User: The target is a rhodanese-related sulfurtransferase from Anaerosporobacter.

Target sequence: MTFYGIKYNRMVGDIMCFETISAKALNTYMQSSSYILIDLRDYADYRRGHIPTARSIPYDDLMNNINQLDKGKKYILYCDRGSMSMLMSKELCTLGYSVINIYGGIHAYRGVLER

Starting minibinder: MSKREFLEKFKELNKEVRASMRQQIRAIEDAVRELRENNDSELEAAEDYLEQFKEDIEENRELSQEEIEEMEAEL

Folding the sequences together gives this model.
Amino acid sequence: MTFYGIKYNRMVGDIMCFETISAKALNTYMQSSSYILIDLRDYADYRRGHIPTARSIPYDDLMNNINQLDKGKKYILYCDRGSMSMLMSKELCTLGYSVINIYGGIHAYRGVLER
Amino acid sequence: MSKREFLEKFKELNKEVRASMRQQIRAIEDAVRELRENNDSELEAAEDYLEQFKEDIEENRELSQEEIEEMEAEL
Repeated sequence: MTFYGIKYNRMVGDIMCFETISAKALNTYMQSSSYILIDLRDYADYRRGHIPTARSIPYDDLMNNINQLDKGKKYILYCDRGSMSMLMSKELCTLGYSVINIYGGIHAYRGVLER
Repeated sequence: MSKREFLEKFKELNKEVRASMRQQIRAIEDAVRELRENNDSELEAAEDYLEQFKEDIEENRELSQEEIEEMEAEL
């Protein structure tokens, strides 16, 4: 992902209160700022393989404890194919959190996974 | 939230995200047109980015459609 990718994605993402990026852009975004990556899948799926640096906070756990996140931090969310992370991104941005959704989830991710 | 309620919310929000991505494509296409009209040296890089962006969006569209179809089959 080039400098142009970050520029154009952010212009449109601001309109929707949360930004959506492809999984291929993830490393560029992680290098550009201090983002906290959250894996919304069940813990079992996380243990089988997750994107490097991701914290395990399953969708239902986060939804039930939505005030746990620090509003001073920036978050990137992913799940299996994008449905949970898209819905959680909407909930969080409505509450004032700075959040980015990965479209296509871990299925669109092509890098090395951690265990 | 029920499976049906979750699916309906996802489908609606996915439409909004898809519309936003189409706006992104149009914005990039406009930028490419301006670069071409001005004989700008950045034209080739912008054209390459546009092509890659469209490919990524189509793959992601396919994954989202698969997920929707699986959820519909579970209802």

Advisor: All structures and changes in binding described here are predictions, not measurements.

User: The first candidate has mutations N14F and Y49N. Binder N14 touches target M86, and Y49 lies against target M1, Y4, G5 and Y8. What happens?

Advisor: Predicted binding is about the same, so the starting design remains the parent until a candidate improves on it. F14 still meets target M86, while N49 keeps only target Y4. The tyrosine's broad contact may be dispensable, or offset by small gains elsewhere.

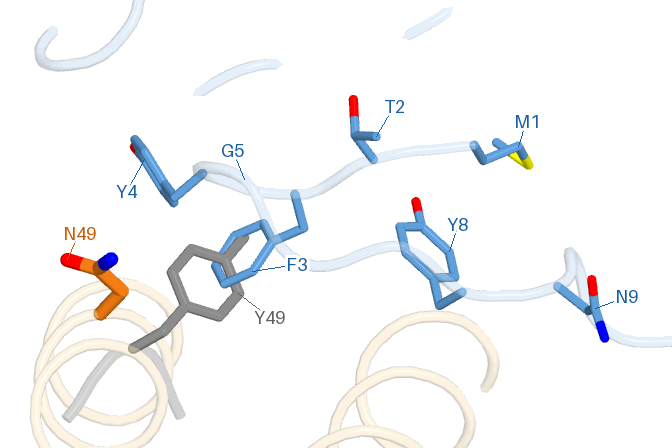
Y49N is shown near target M1, Y4 and Y8, with the old side chain gray, the new one orange and target residues blue. These views use one predicted model apiece and draw its polar contacts as dashes; a bond that most other predictions lack is treated as absent in the text.

User: What about M1K, E16Q, E66R and E67D? Binder M1 has no stable contact, E16 grazes target M16, and E66 forms a salt bridge with target R81. E67 touches target R81 and hydrogen-bonds to target S83.

Advisor: They are predicted to impair binding severely, and no reliable pose emerges. Reversing a charge beside target R81 and shortening E67 are plausible causes.

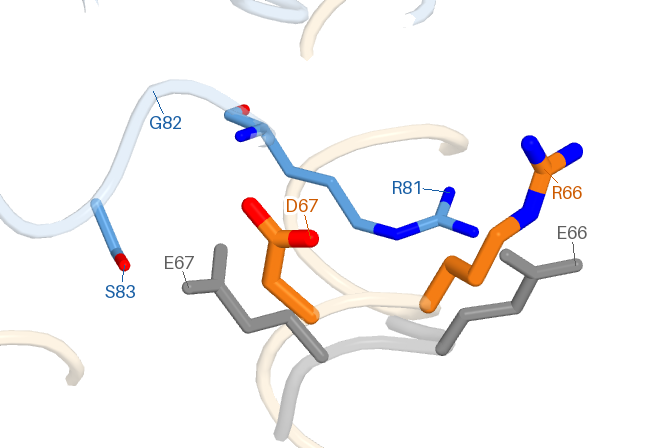
E67D and E66R appear with target R81, G82 and S83.

User: And F10V, E16K, M21K and R61N? F10 rests on target S83 and M86, and M21 on target T20 and Y103. E16 and R61 only brush the target.

Advisor: This candidate is predicted to impair binding greatly and cannot be placed with confidence. Shrinking one hydrophobic contact and charging another may be responsible.

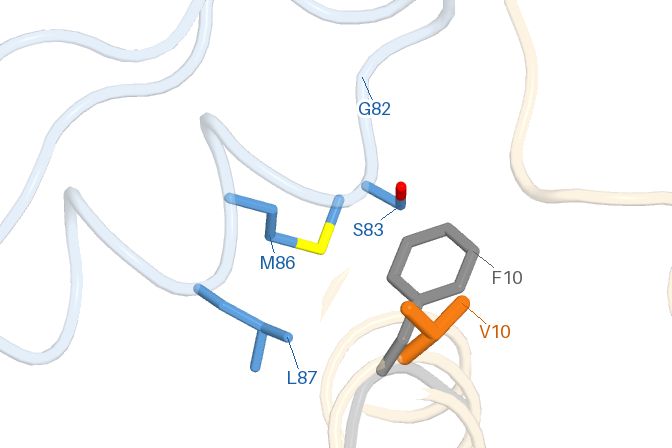
F10V is overlaid on the parent's pose, near target S83, M86 and L87.

User: Next are S20M, I28M, Y49Q and N60T. The old residues touch target M16, Y8, the N-terminal loop and Y103, respectively.

Advisor: Little change in binding is predicted. M20 and T60 keep their partners, while M28 and Q49 only skim the target's N-terminal loop, again suggesting that close packing there is optional.

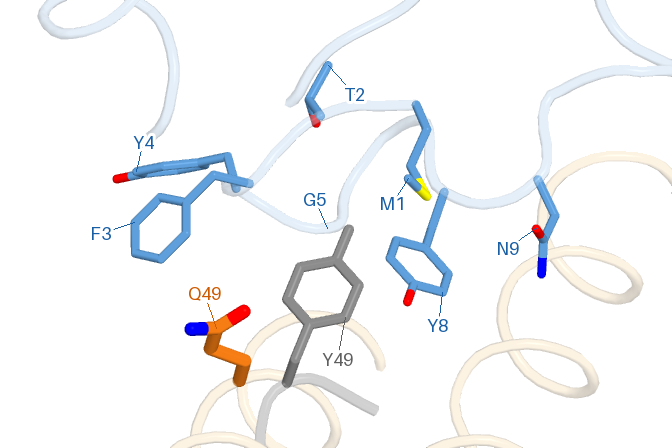
Y49Q is drawn with target F3, Y4 and Y8.

User: How do E59R and E67R fare? E59 pairs with target R110, and E67 engages target R81 and S83.

Advisor: The pair is predicted to impair binding sharply. R59 puts a positive charge near target R110, and R67 loses the hydrogen bonds to target S83. This arginine-bearing surface probably disfavors more positive charge.

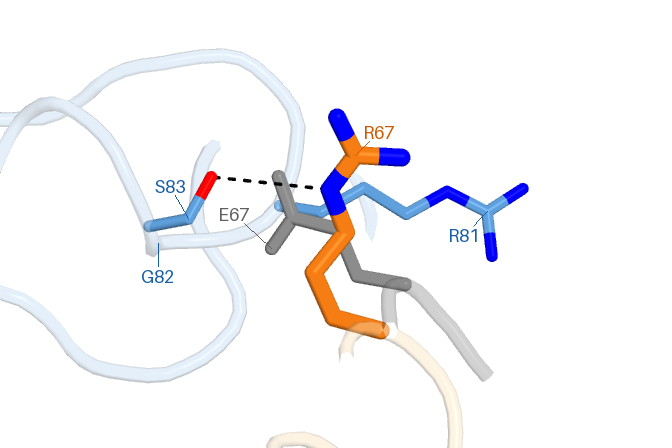
E67R is shown beside target R81, G82 and S83.

User: What of E42W and F53N? E42 only grazes target Y4, and F53 target N9.

Advisor: Predicted binding is greatly impaired, with no dependable pose. Such faint contacts do not explain it, though F53 may help hold the binder's helices together.

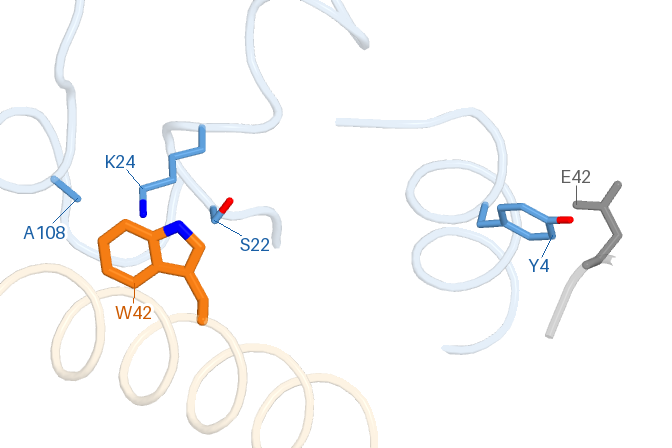
E42W is superimposed on the parent's pose, with target Y4, S22 and K24.

User: Consider V17S, S20R, I28L and E67D. V17 nestles among target M16, F18, T20 and M86. S20 touches target M16, I28 target Y8, and E67 target R81 and S83.

Advisor: These are predicted to impair binding heavily. The pose shifts and S17 hardly reaches the target, although D67 keeps the hydrogen bonds to target S83. A small polar group in a largely hydrophobic patch is a likely contributor.

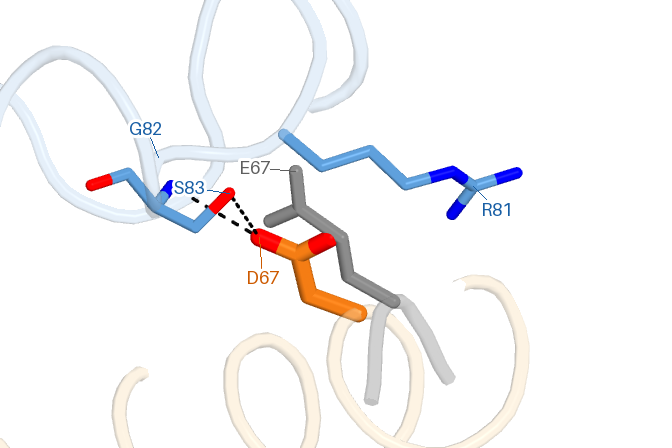
Target R81, G82 and S83 accompany E67D.

User: What do E59W and L63S do? E59 has its salt bridge to target R110, and L63 fits among target R81, G104, H107 and A108.

Advisor: They are predicted to impair binding strongly. W59 trades the salt bridge for contact with target A108, and S63 makes only glancing contacts. Serine probably cannot fill the space that leucine occupies.

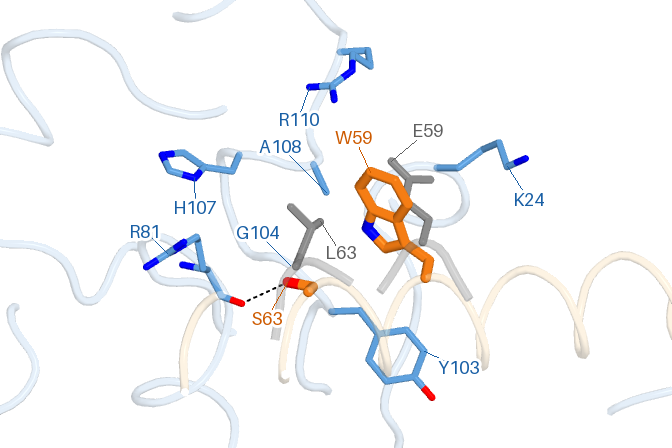
L63S and E59W appear among target R81, G104, H107, A108 and R110.

User: And F10Y with A31G? F10 contacts target S83 and M86, and A31 target Y8.

Advisor: Modelled binding is much impaired. Y10 keeps its partners, but the pose shifts, G31 scarcely meets the target, and E67 loses its bond to the backbone of target S83. The added hydroxyl may fit poorly, or glycine may destabilize the first helix.

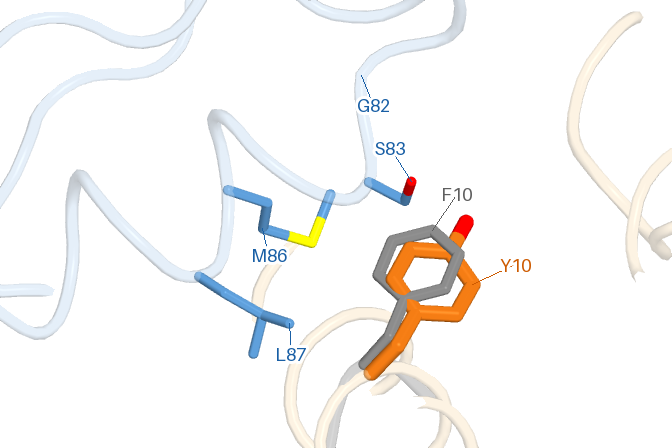
F10Y is pictured with target S83, M86 and L87.

User: Take I28L, E59A, N60E and S64D. I28 touches target Y8, E59 target R110 and N60 target Y103, while S64 skims target R81 and Y103.

Advisor: Binding is predicted to stay roughly level. L28 loses its contact, while A59 and E60 lie against target Y103 and binder D56 hydrogen-bonds to it. The salt bridge to target R110 seems replaceable.

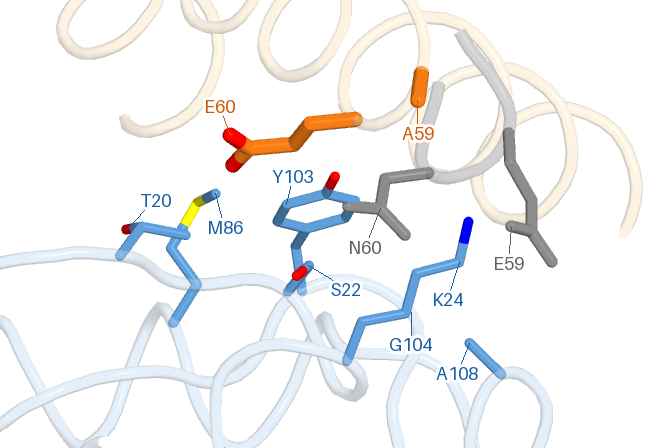
N60E and E59A are shown with target Y103, G104 and A108.

User: What about E42R, F53V, E67L and E70F? E42 and F53 brush the target's N-terminal loop, E67 bonds to target S83, and E70 pairs with target R81.

Advisor: The set is predicted to impair binding drastically. The binder adopts a different pose, with R42 by target Y59, M84 and L87, and L67 by target Y4 and Y8. Losing the acidic anchors near target R81 may release the original arrangement.

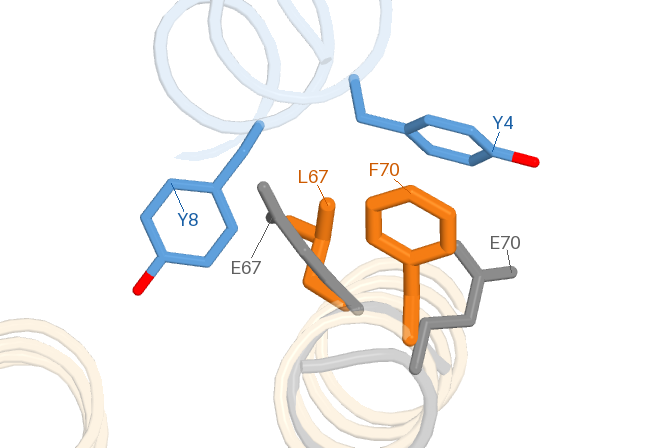
E67L and E70F are drawn with target Y4 and Y8, the parent overlaid on the new pose.

User: And F10L, N14T, Y49P and E70R? F10 and N14 share target M86, Y49 covers the target's N-terminal loop, and E70 pairs with target R81.

Advisor: A large loss of binding is predicted. L10 leaves target M86, T14 just grazes it, and R70 faces the like charge of target R81. Repulsion, thinner packing and a proline within the second helix could all contribute.

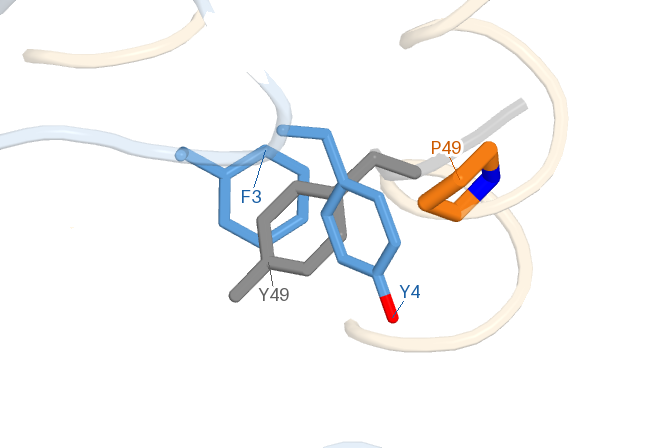
Y49P appears by target F3 and Y4, with the parent superimposed on the new pose.

User: How about D56E and N60S? D56 forms a salt bridge with target K24, and N60 rests on target Y103.

Advisor: They are predicted to improve binding, and this candidate becomes the parent. E56 exchanges the salt bridge for a backbone hydrogen bond with target Y103, which S60 still touches. The smaller serine may let the helix settle against that tyrosine, though neither mutation is tested alone.

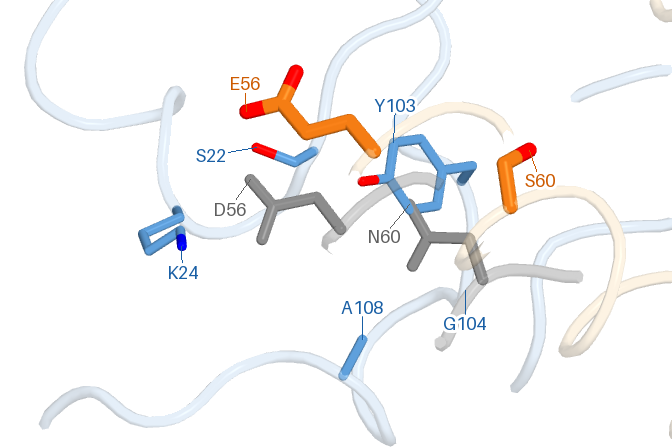
D56E and N60S are shown with target S22, K24 and Y103.

User: Now L13V, S20D, Q23Y and E59F. In this parent, L13 touches target M86, L87 and K90, S20 target I15 and M16, and Q23 target I15. E59 hydrogen-bonds to target Y103.

Advisor: Predicted binding improves, so all four mutations join the parent. In a shifted pose, V13 also reaches target F18, D20 forms a salt bridge with target R10, Y23 lies on target I15, and F59 meets target A108 and R110. Better hydrophobic fit and the new charge pair may share the credit.

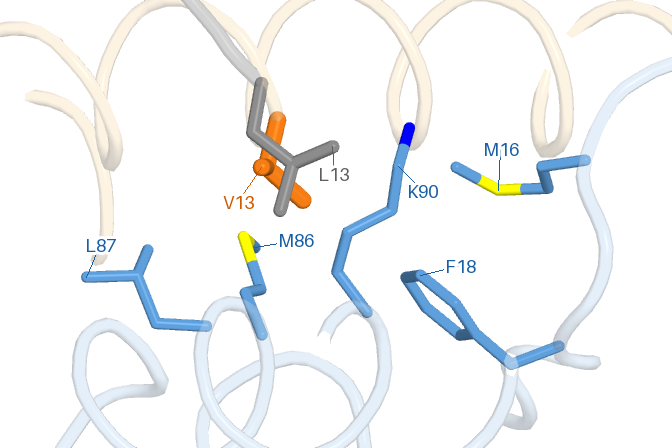
L13V is drawn amid target F18, M86, L87 and K90.

User: What follows from F6W and V13E? F6 lies against target Y59, S83, M84 and L87, and V13 against target F18, M86, L87 and K90.

Advisor: Together they are predicted to impair binding severely. W6 keeps most partners. E13 gains a salt bridge to target K90 but loses target F18 and L87, and binder E16 loses its own bridge to that lysine. Hydrophobic packing seems to be sacrificed merely to move a charge pair.

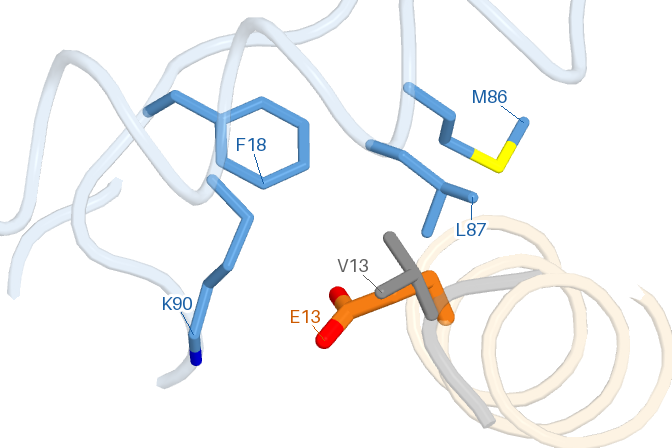
V13E is pictured with target F18, M86, L87 and K90.

User: And V17Y, Y49F, E56D and I57Y? V17 sits among target M16, F18, T20, M86 and Y103. Y49 touches target F3, E56 now bonds to target S22 and K24, and I57 touches target Y103.

Advisor: This candidate is predicted to impair binding. The pose shifts, Y17 loses target F18 and Y103, D56 gives up the polar bonds, and Y57 has no lasting contact. Tyrosine may be too bulky at 17 or 57, and aspartate too short at 56 in this parent.

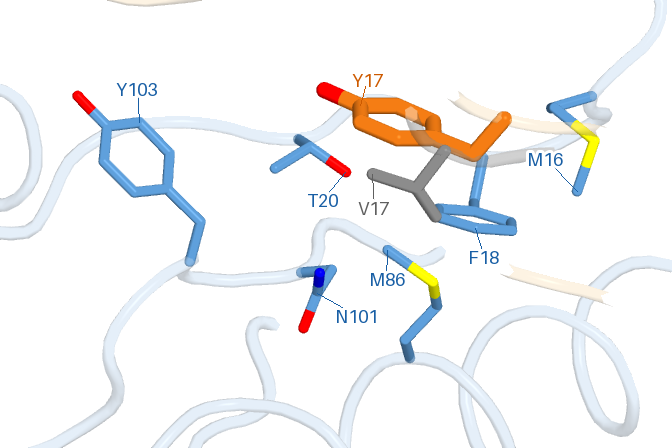
V17Y appears among target M16, F18, T20, M86 and Y103.

User: What about E16R and L63R? E16 touches target M16 and pairs with target K90, while L63 fits among target R81, G104, H107 and A108.

Advisor: Binding is predicted to be far weaker. The binder takes another pose, with R16 on target F3 and R63 skimming target R10 and M11. Target K90 and R81 probably repel the arginines from the original site.

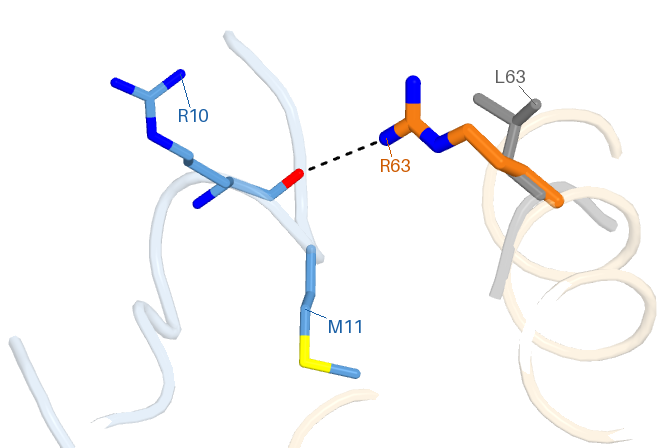
L63R is shown by target R10 and M11, with the parent laid onto the new pose.

User: And M21K, A31F, F59L and E67L? M21 contacts target T20 and Y103, A31 grazes target I6, F59 meets target A108 and R110, and E67 bonds to target S83.

Advisor: They are predicted to impair binding, so the parent stays. In a shifted pose, K21 bonds to the backbone of target T20, F31 reaches target Y8, and L59 moves to target Y103. These gains probably cannot repay the lost methionine packing and E67 hydrogen bonds.

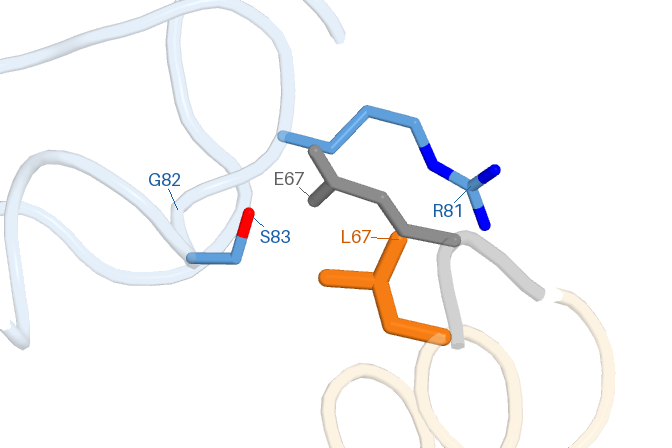
E67L is drawn next to target R81, G82 and S83.

User: Which design is best overall?

Advisor: The one carrying L13V, S20D, Q23Y, D56E, E59F and N60S, which is predicted to bind far better than the start.

Final sequence: MSKREFLEKFKEVNKEVRADMRYQIRAIEDAVRELRENNDSELEAAEDYLEQFKEEIEFSRELSQEEIEEMEAEL

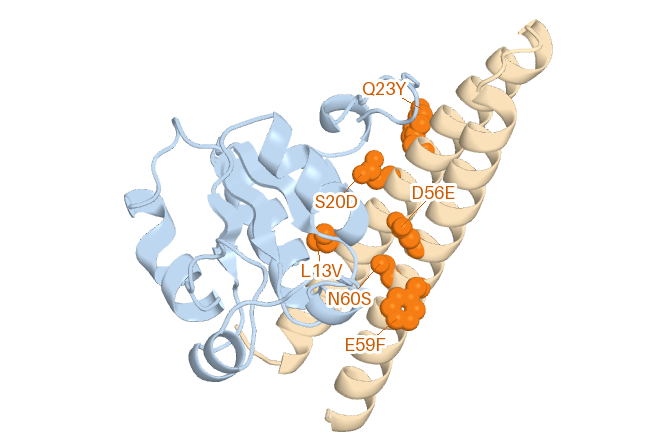
The whole complex shows the target in pale blue and the binder in pale orange, with mutated side chains as orange spheres.

User: What does this target want from a binder?

Advisor: The mutations come in groups, so individual roles are inferred. On the binder's first helix, the predictions favor a hydrophobic face of F6, F10, V13, V17 and M21 against the patch around target F18, M86, L87 and Y103. Acidic residues at 16 and 20 pair with target K90 and R10, and Y23 covers target I15.

On the second helix, they favor E56 by target S22 and K24, F59 on target A108 and R110, a small S60 against target Y103, and L63 among target G104, H107 and A108. E67 supplies hydrogen bonds to target S83, and E70 a salt bridge to target R81. Binder positions 28 and 49 appear more tolerant.

The predictions disfavor positive charges facing target R81, K90 or R110, polar or charged replacements at binder positions 13, 17, 21 and 63, and glycine or proline within the helices. They also favor keeping F10, F53 and E67, since every candidate that changes one has weaker predicted binding.